# Fitting a minibinder to a Chryseobacterium outer membrane protein

The target is an outer membrane protein from Chryseobacterium, or possibly one domain of it. The site is mostly beta strand, with exposed backbone edges and patches of hydrophobic side chains.

Target sequence: MPSVGVFVAPNLAVGTGIGYHNGKSAKNEFYSEDSSYSNHATFTNETTSFSVAPFVRKYWILSENLYIFGHLEIPVEIGKENWGVNAVFMDPTNGFYHTQSMSIEKKYTAFGVNIKPGLDYFVNKNWSIEATIGEFGYRHLKIKDQEKGTNDFNLGINLSSVTFGVKYVFAK

Starting minibinder, 67 residues: DEYAAIFDPLDRFESPEEARKRLQEHGLLGEDENVELGQEMHRMLIKWDRGEEVDVDDDTKFETEYN

Folding the sequences together gives this model.
Amino acid sequence: MPSVGVFVAPNLAVGTGIGYHNGKSAKNEFYSEDSSYSNHATFTNETTSFSVAPFVRKYWILSENLYIFGHLEIPVEIGKENWGVNAVFMDPTNGFYHTQSMSIEKKYTAFGVNIKPGLDYFVNKNWSIEATIGEFGYRHLKIKDQEKGTNDFNLGINLSSVTFGVKYVFAK
Amino acid sequence: DEYAAIFDPLDRFESPEEARKRLQEHGLLGEDENVELGQEMHRMLIKWDRGEEVDVDDDTKFETEYN
Repeated sequence: MPSVGVFVAPNLAVGTGIGYHNGKSAKNEFYSEDSSYSNHATFTNETTSFSVAPFVRKYWILSENLYIFGHLEIPVEIGKENWGVNAVFMDPTNGFYHTQSMSIEKKYTAFGVNIKPGLDYFVNKNWSIEATIGEFGYRHLKIKDQEKGTNDFNLGINLSSVTFGVKYVFAK
Repeated sequence: DEYAAIFDPLDRFESPEEARKRLQEHGLLGEDENVELGQEMHRMLIKWDRGEEVDVDDDTKFETEYN
């Protein structure tokens, strides 16, 4: 997620990230029903979303060019998920085919609170390499036109939940 | 009057586990629930093809393509 920020106090930065996500999961499945028609169906789903994540980040010095940081963000997301079935039907009496399609679309909003500890190494005054190690998170998801939302809590401090990034710091 | 901006370049690498987690977090339904929905949608599509009544909400669309 690309982000920008400014230091508002020593070792304290505020900013925001923005994100776009498009995820597709196409499954080719054959569904068979008791029918005089032969059909072959494909099931797909797709998620599209846009997010904004205002954050605050606090740094502590470990050594000359190495810092640890705590990163707190409040992501706000809007998106949609689309499910589709596409089936080819064959009429055995004449051999003609036609395609029927059905889709369902659900729109949603979500917000959360994420705390991400990490390390930041400055290669020089302007470039640094960062790694986030784990995430403490909360997410509230609300599907449009549904009465209740859902809550999800995430705790992942381990080496399998590591992300890496490169940063440019503009001169003062 | 000093200011600096942190700009995160777009070259990030993630672990296979983080990629799996990201995909799970962006779905409204779990894997089993998606399979069940696909099967139900397929049954509805068969009914619709036969001219039978299908009970659906405003979020549902049907399309036909003849060859």

The binder lays its first strands against the target's terminal strands, rests its second helix on a neighboring sheet, and pairs its third strand with that sheet's edge. All structures and binding effects here are computed, not measured. Each round edits the template, meaning the best design so far, and is compared with it.

## The two helices and the loop after helix 1

Round 1 is H26L+L28F. Binder H26 rests against target H21, while L28 nestles among target E81, W83, Y108, L141 and I143. Put simply, the pair is predicted to make the binder stick far less tightly, and it is dropped. L26 moves to target Y108, and F28 loses both target L141 and a backbone hydrogen bond to target E81. The ring may fit this pocket poorly, though either edit could be responsible.

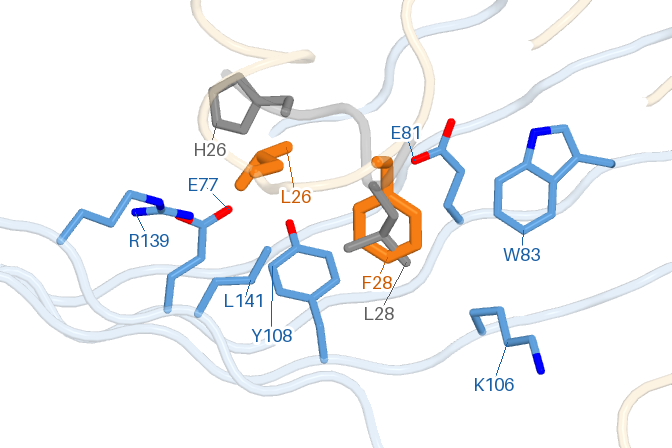
H26L+L28F near target E81, W83 and Y108, with old side chains in gray, new ones in orange and target residues in blue. Each close-up shows one of several predicted models, with close polar atoms joined by dashes; the text follows the consensus of the predictions, so the two can differ.

Round 2 tries L45H+E63L. Binder L45 lies on target V85, Q100 and S101, and E63 pairs its backbone with target S101. The variant is predicted to bind far worse and is discarded. The model cannot place it reliably, so there are no new contacts to read. A polar histidine may be unwelcome in that greasy patch, but it is not tested alone.

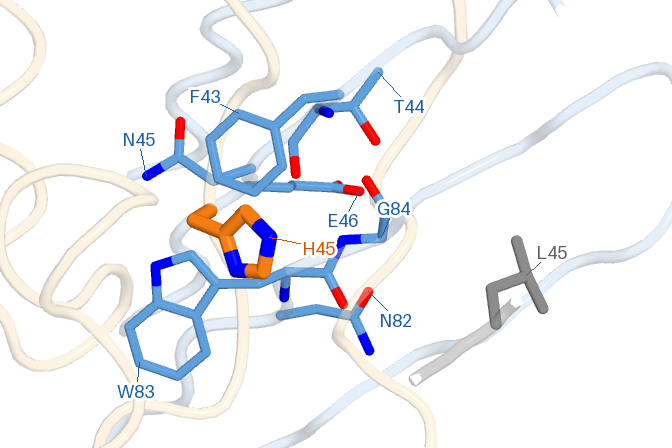
L45H laid onto the earlier design's pose, with target F43, N45, W83 and G84.

Round 3 brings L23E+G27S. Binder L23 has no consistent partner, and G27 only grazes target E81. The computed verdict is improved binding, and this becomes the template. E23 brushes target H21 and G23, while S27 stays at the fringe of target E81. Elsewhere, binder D8 gains a backbone hydrogen bond to target V166. Polar side chains may suit this rim, though such light contacts hardly explain the gain.

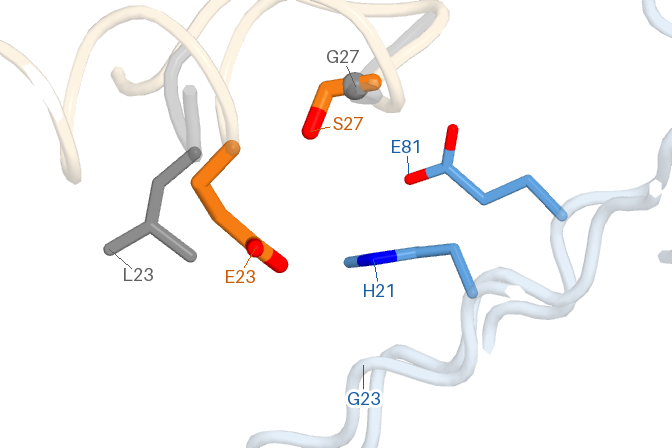
L23E+G27S beside target H21, G23 and E81.

## The paired strands and their flanks

Round 4 is I6L+D8F. Binder I6 leans on target F170 and pairs with target Y168; D8 pairs with target V166, close to the like charge of target E130. The model expects the binder to stick just as before, so the template stays. Both pairings survive, L6 adds target V4, and F8 lies against target V166. Binder R12 loses its salt bridge to target E130, perhaps offsetting the extra packing.

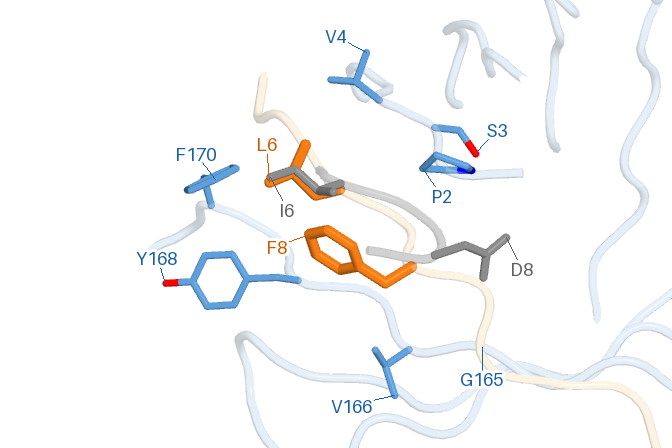
I6L+D8F with target V4, V166, Y168 and F170.

Round 5 tests E18T+L37K. Binder E18 skims target S160, S161 and T163, and L37 sits on target W83. This variant is predicted to bind about as well and is not kept. T18 hydrogen-bonds to the backbone of target S160. K37 touches target W83 and I104, suggesting that lysine's carbon chain can stand in for leucine.

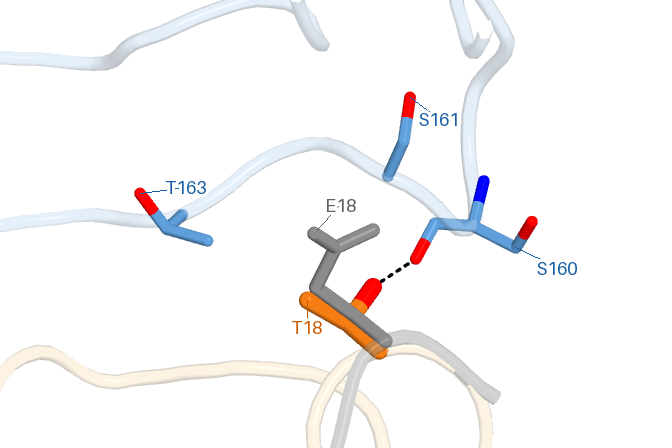
E18T beside target S160, S161 and T163.

Round 6 makes K21R+K61R. Binder K21 forms a salt bridge with target E135 and a hydrogen bond with target N154; K61 pairs with target S103. Predicted binding holds steady, as does the template. R21 retains only glancing contact, so those polar links seem dispensable. R61 preserves both the backbone pairing and the positive charge.

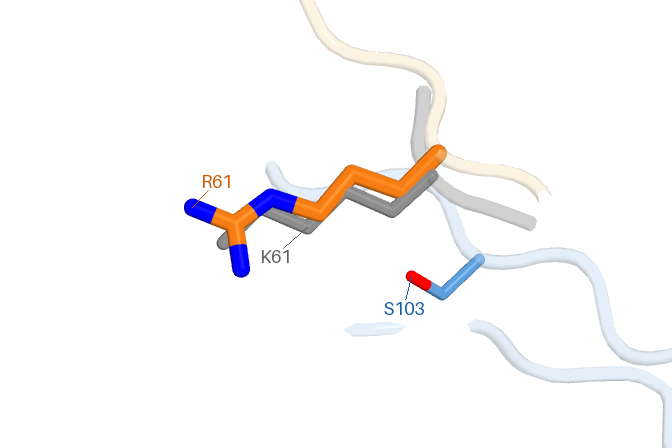
K61R beside target S103.

Round 7 is E2D+V56M. Binder E2 touches target V6, and V56 just reaches target M102. In short, the binder is expected to hold on as tightly as before, and neither edit is kept. D2 still meets target V6, while M56 finds no lasting partner. Neither side chain appears to carry much load.

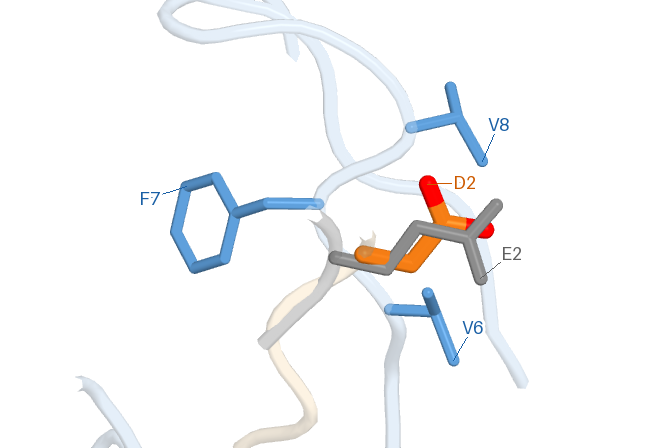
E2D near target V6, F7 and V8.

Round 8 combines E2K+I6L, at the binder residues touching target V6 and F170. The variant's modelled binding is about the same, leaving the template in place. K2 keeps target V6 despite the reversed charge. L6 lets go of target F170 but still pairs with target Y168, so backbone may matter most here.

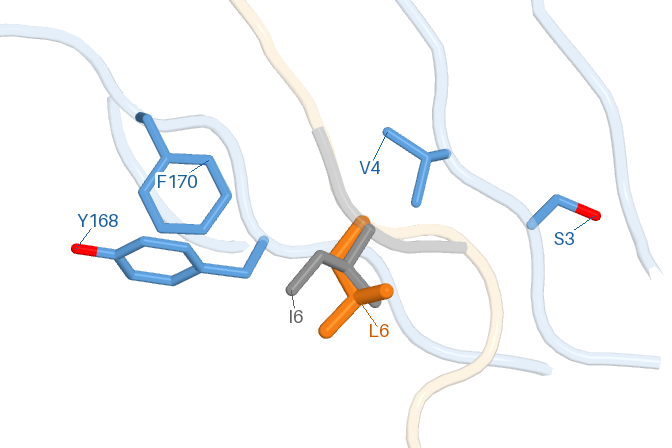
I6L with target S3, V4, Y168 and F170.

Round 9 is E2K+E63S, changing the binder's contact with target V6 and its backbone partner for target S101. The predicted verdict is again steady, with nothing carried forward. K2 now only skims target V6, F7 and V8. S63 maintains the pairing, which evidently does not need glutamate.

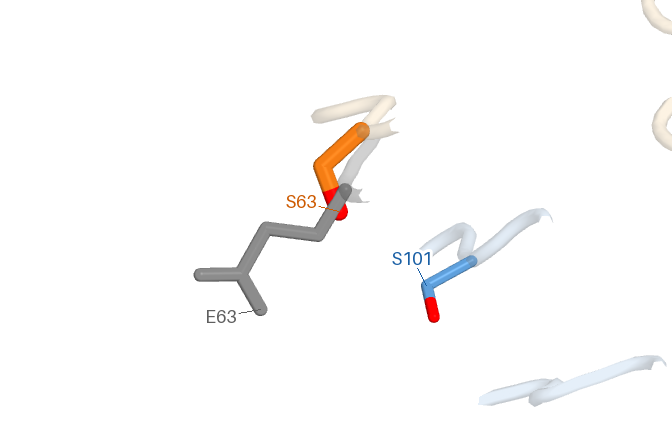
E63S beside target S101.

Round 10 tries F13I+D59E. Binder F13 both pairs with and leans on target F164; D59 pairs with target E105 and forms a salt bridge with target K106. Put simply, the edits are predicted to loosen the binder's hold, and are dropped. I13 keeps the pairing but loses the packing. E59 keeps its links but comes near the negative target D145. Lost aromatic contact or charge repulsion could account for the decline.

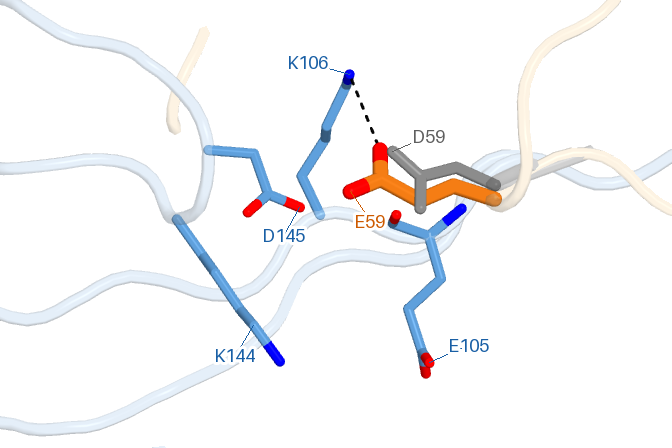
D59E among target E105, K106, K144 and D145.

Round 11 brings F7Q+L45I. Binder F7 lies against target S3, F55, R57 and K167, and L45 against target V85, F89 and Q100 through M102. This variant is computed to bind about as well and is set aside. The pose shifts, with Q7 pairing with target M1 and hydrogen-bonding to target E130. I45 exchanges target F89 for A87, apparently still filling the hydrophobic patch.

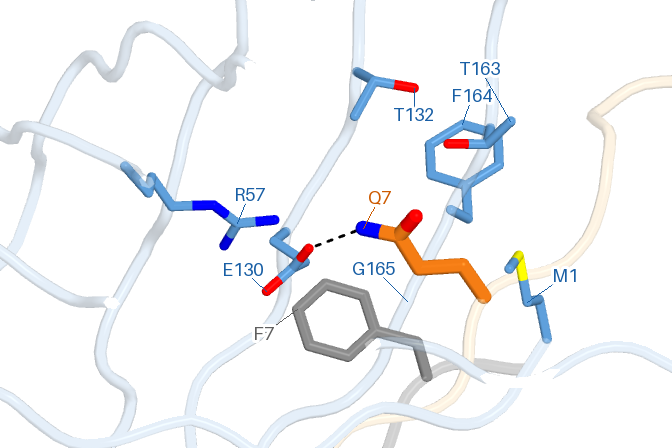
F7Q near target M1, E130 and G165, with the old binder laid onto the new pose.

Round 12 is E18R+W48Q. Binder E18 grazes the target around S160, and W48 grazes target Q100. Binding is forecast to stay level, so the template stands. R18 forms a salt bridge with target E135 as binder K21 loses its own, which may be an even trade. Q48 remains marginal.

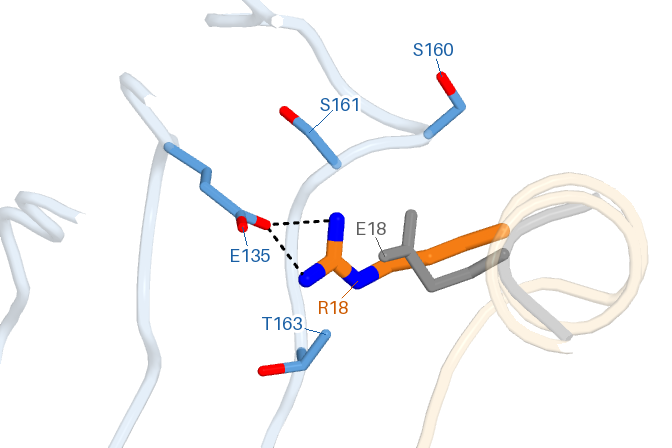
E18R with target E135, S160, S161 and T163.

## Helix 2 and its surroundings

Round 13 tests Q39F+M41Y. Binder Q39 touches target F30, while M41 is tucked between target W83 to V85 and M102 to I104. The model has this binder sticking far less tightly, and it is discarded. F39 moves to target Y31, Y41 loses target G84 and S103, and binder D59 stops pairing with target E105. A rigid ring may not settle where flexible methionine does, though Q39F could contribute.

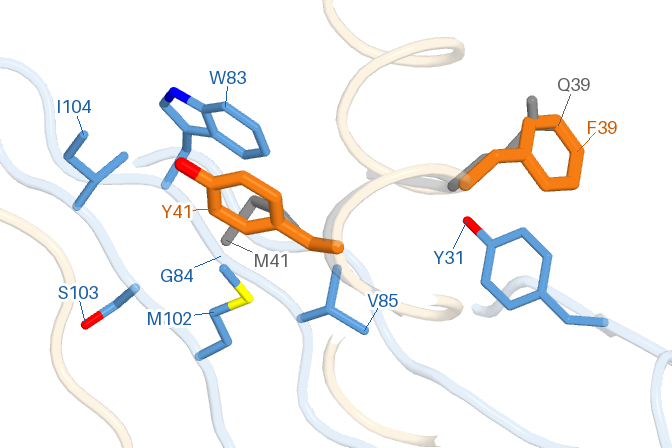
Q39F+M41Y with target Y31, W83, V85, M102 and I104.

Round 14 makes A4I+H42Y. Binder A4 pairs with and touches target F170, and H42 rests on target F30, A41 and V85. The variant is predicted to bind better and becomes the template. I4 pairs with target G5 and also meets target F7, K167 and V169, as the first strand rearranges its pairing. Y42 holds target A41 and V85 and trades F30 for Y31. Both larger side chains plausibly cover more hydrophobic surface, but their contributions cannot be separated.

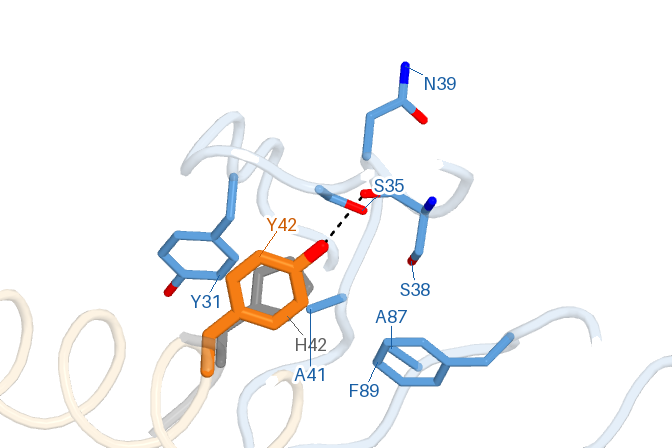
H42Y near target Y31, A41, A87 and F89.

Round 15 is E18M+K61E. Binder E18 skims target S160, and K61 pairs with target S103. The computed verdict is weaker binding, so both edits go. Contacts at these positions are unchanged and do not explain it, although binder D8 loses hydrogen bonds to target T132 and T163. Since arginine was tolerated at 61, the charge reversal is one suspect.

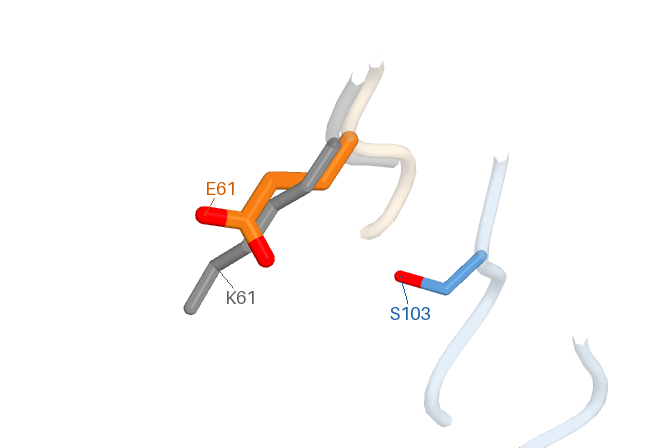
K61E beside target S103.

Round 16 tries G38W+K61N. Binder G38 sits just off target F43, and K61 again pairs with target S103. Simply put, the predicted grip weakens, and the template stays. W38 reaches target K27, F43 to N45 and W83, and N61 keeps its pairing, but binder D8 loses the same hydrogen bonds. Tryptophan may crowd the helix despite its added contacts, or position 61 may miss its positive charge.

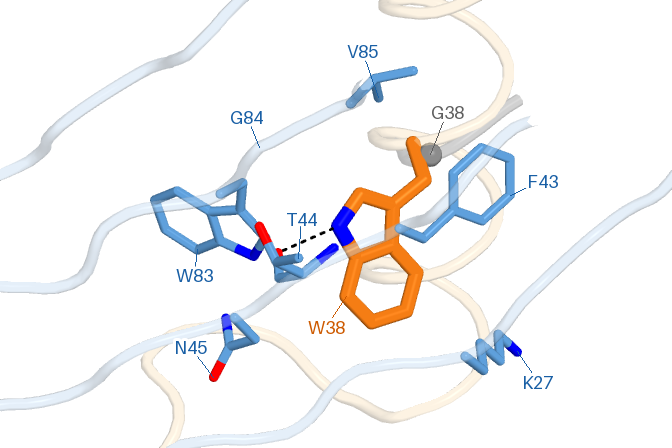
G38W among target K27, F43, T44, N45 and W83.

Round 17 is E23M+F62H. In this template, binder E23 hydrogen-bonds to target H21, and F62 rests on target M102. The variant is expected to bind worse and is not kept. M23 swaps that bond for contact with target G23, while H62 leaves target M102 to hydrogen-bond with target Q100. Each edit may give up a better chemical match than it gains.

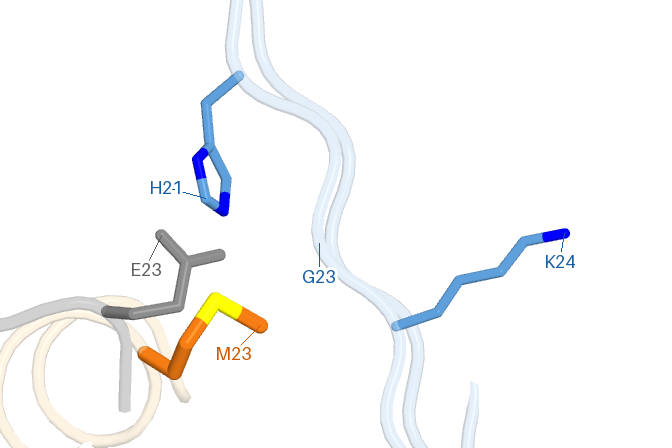
E23M near target H21, G23 and K24.

## What this target wants

The best design comes from round 14 and carries A4I+L23E+G27S+H42Y. It is predicted to bind far better than the start, with a confidently modelled interface.

Final sequence: DEYIAIFDPLDRFESPEEARKREQEHSLLGEDENVELGQEMYRMLIKWDRGEEVDVDDDTKFETEYN

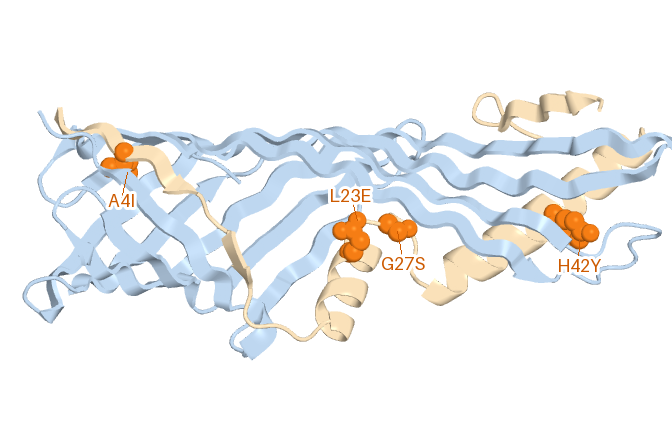
The whole final complex, with the target in pale blue, the binder in pale orange and side chains that differ from the start as orange spheres.

The predictions favor backbone pairing at both ends of the binder: its first strands with the target's terminal strands, and residues 59 to 65 with target T99 to E105. Between them, they favor a hydrophobic face, with leucine at binder 28, flexible methionine at 41 and an aliphatic side chain at 45, covering target W83, V85 and M102. Isoleucine at 4 with tyrosine at 42 extends the packing. At the rim, glutamate at 23 and serine at 27 end up hydrogen-bonded to target H21 and E81.

The computed results also support keeping binder H26, phenylalanine at 13 and 62, the short aspartate at 59 and a positive charge at 61, while positions 2 and 6 tolerate the swaps tried. They argue against rings at binder 28, 38 and 41, and against histidine at 45. Because every edit came with a partner, these preferences are inferences from pairs.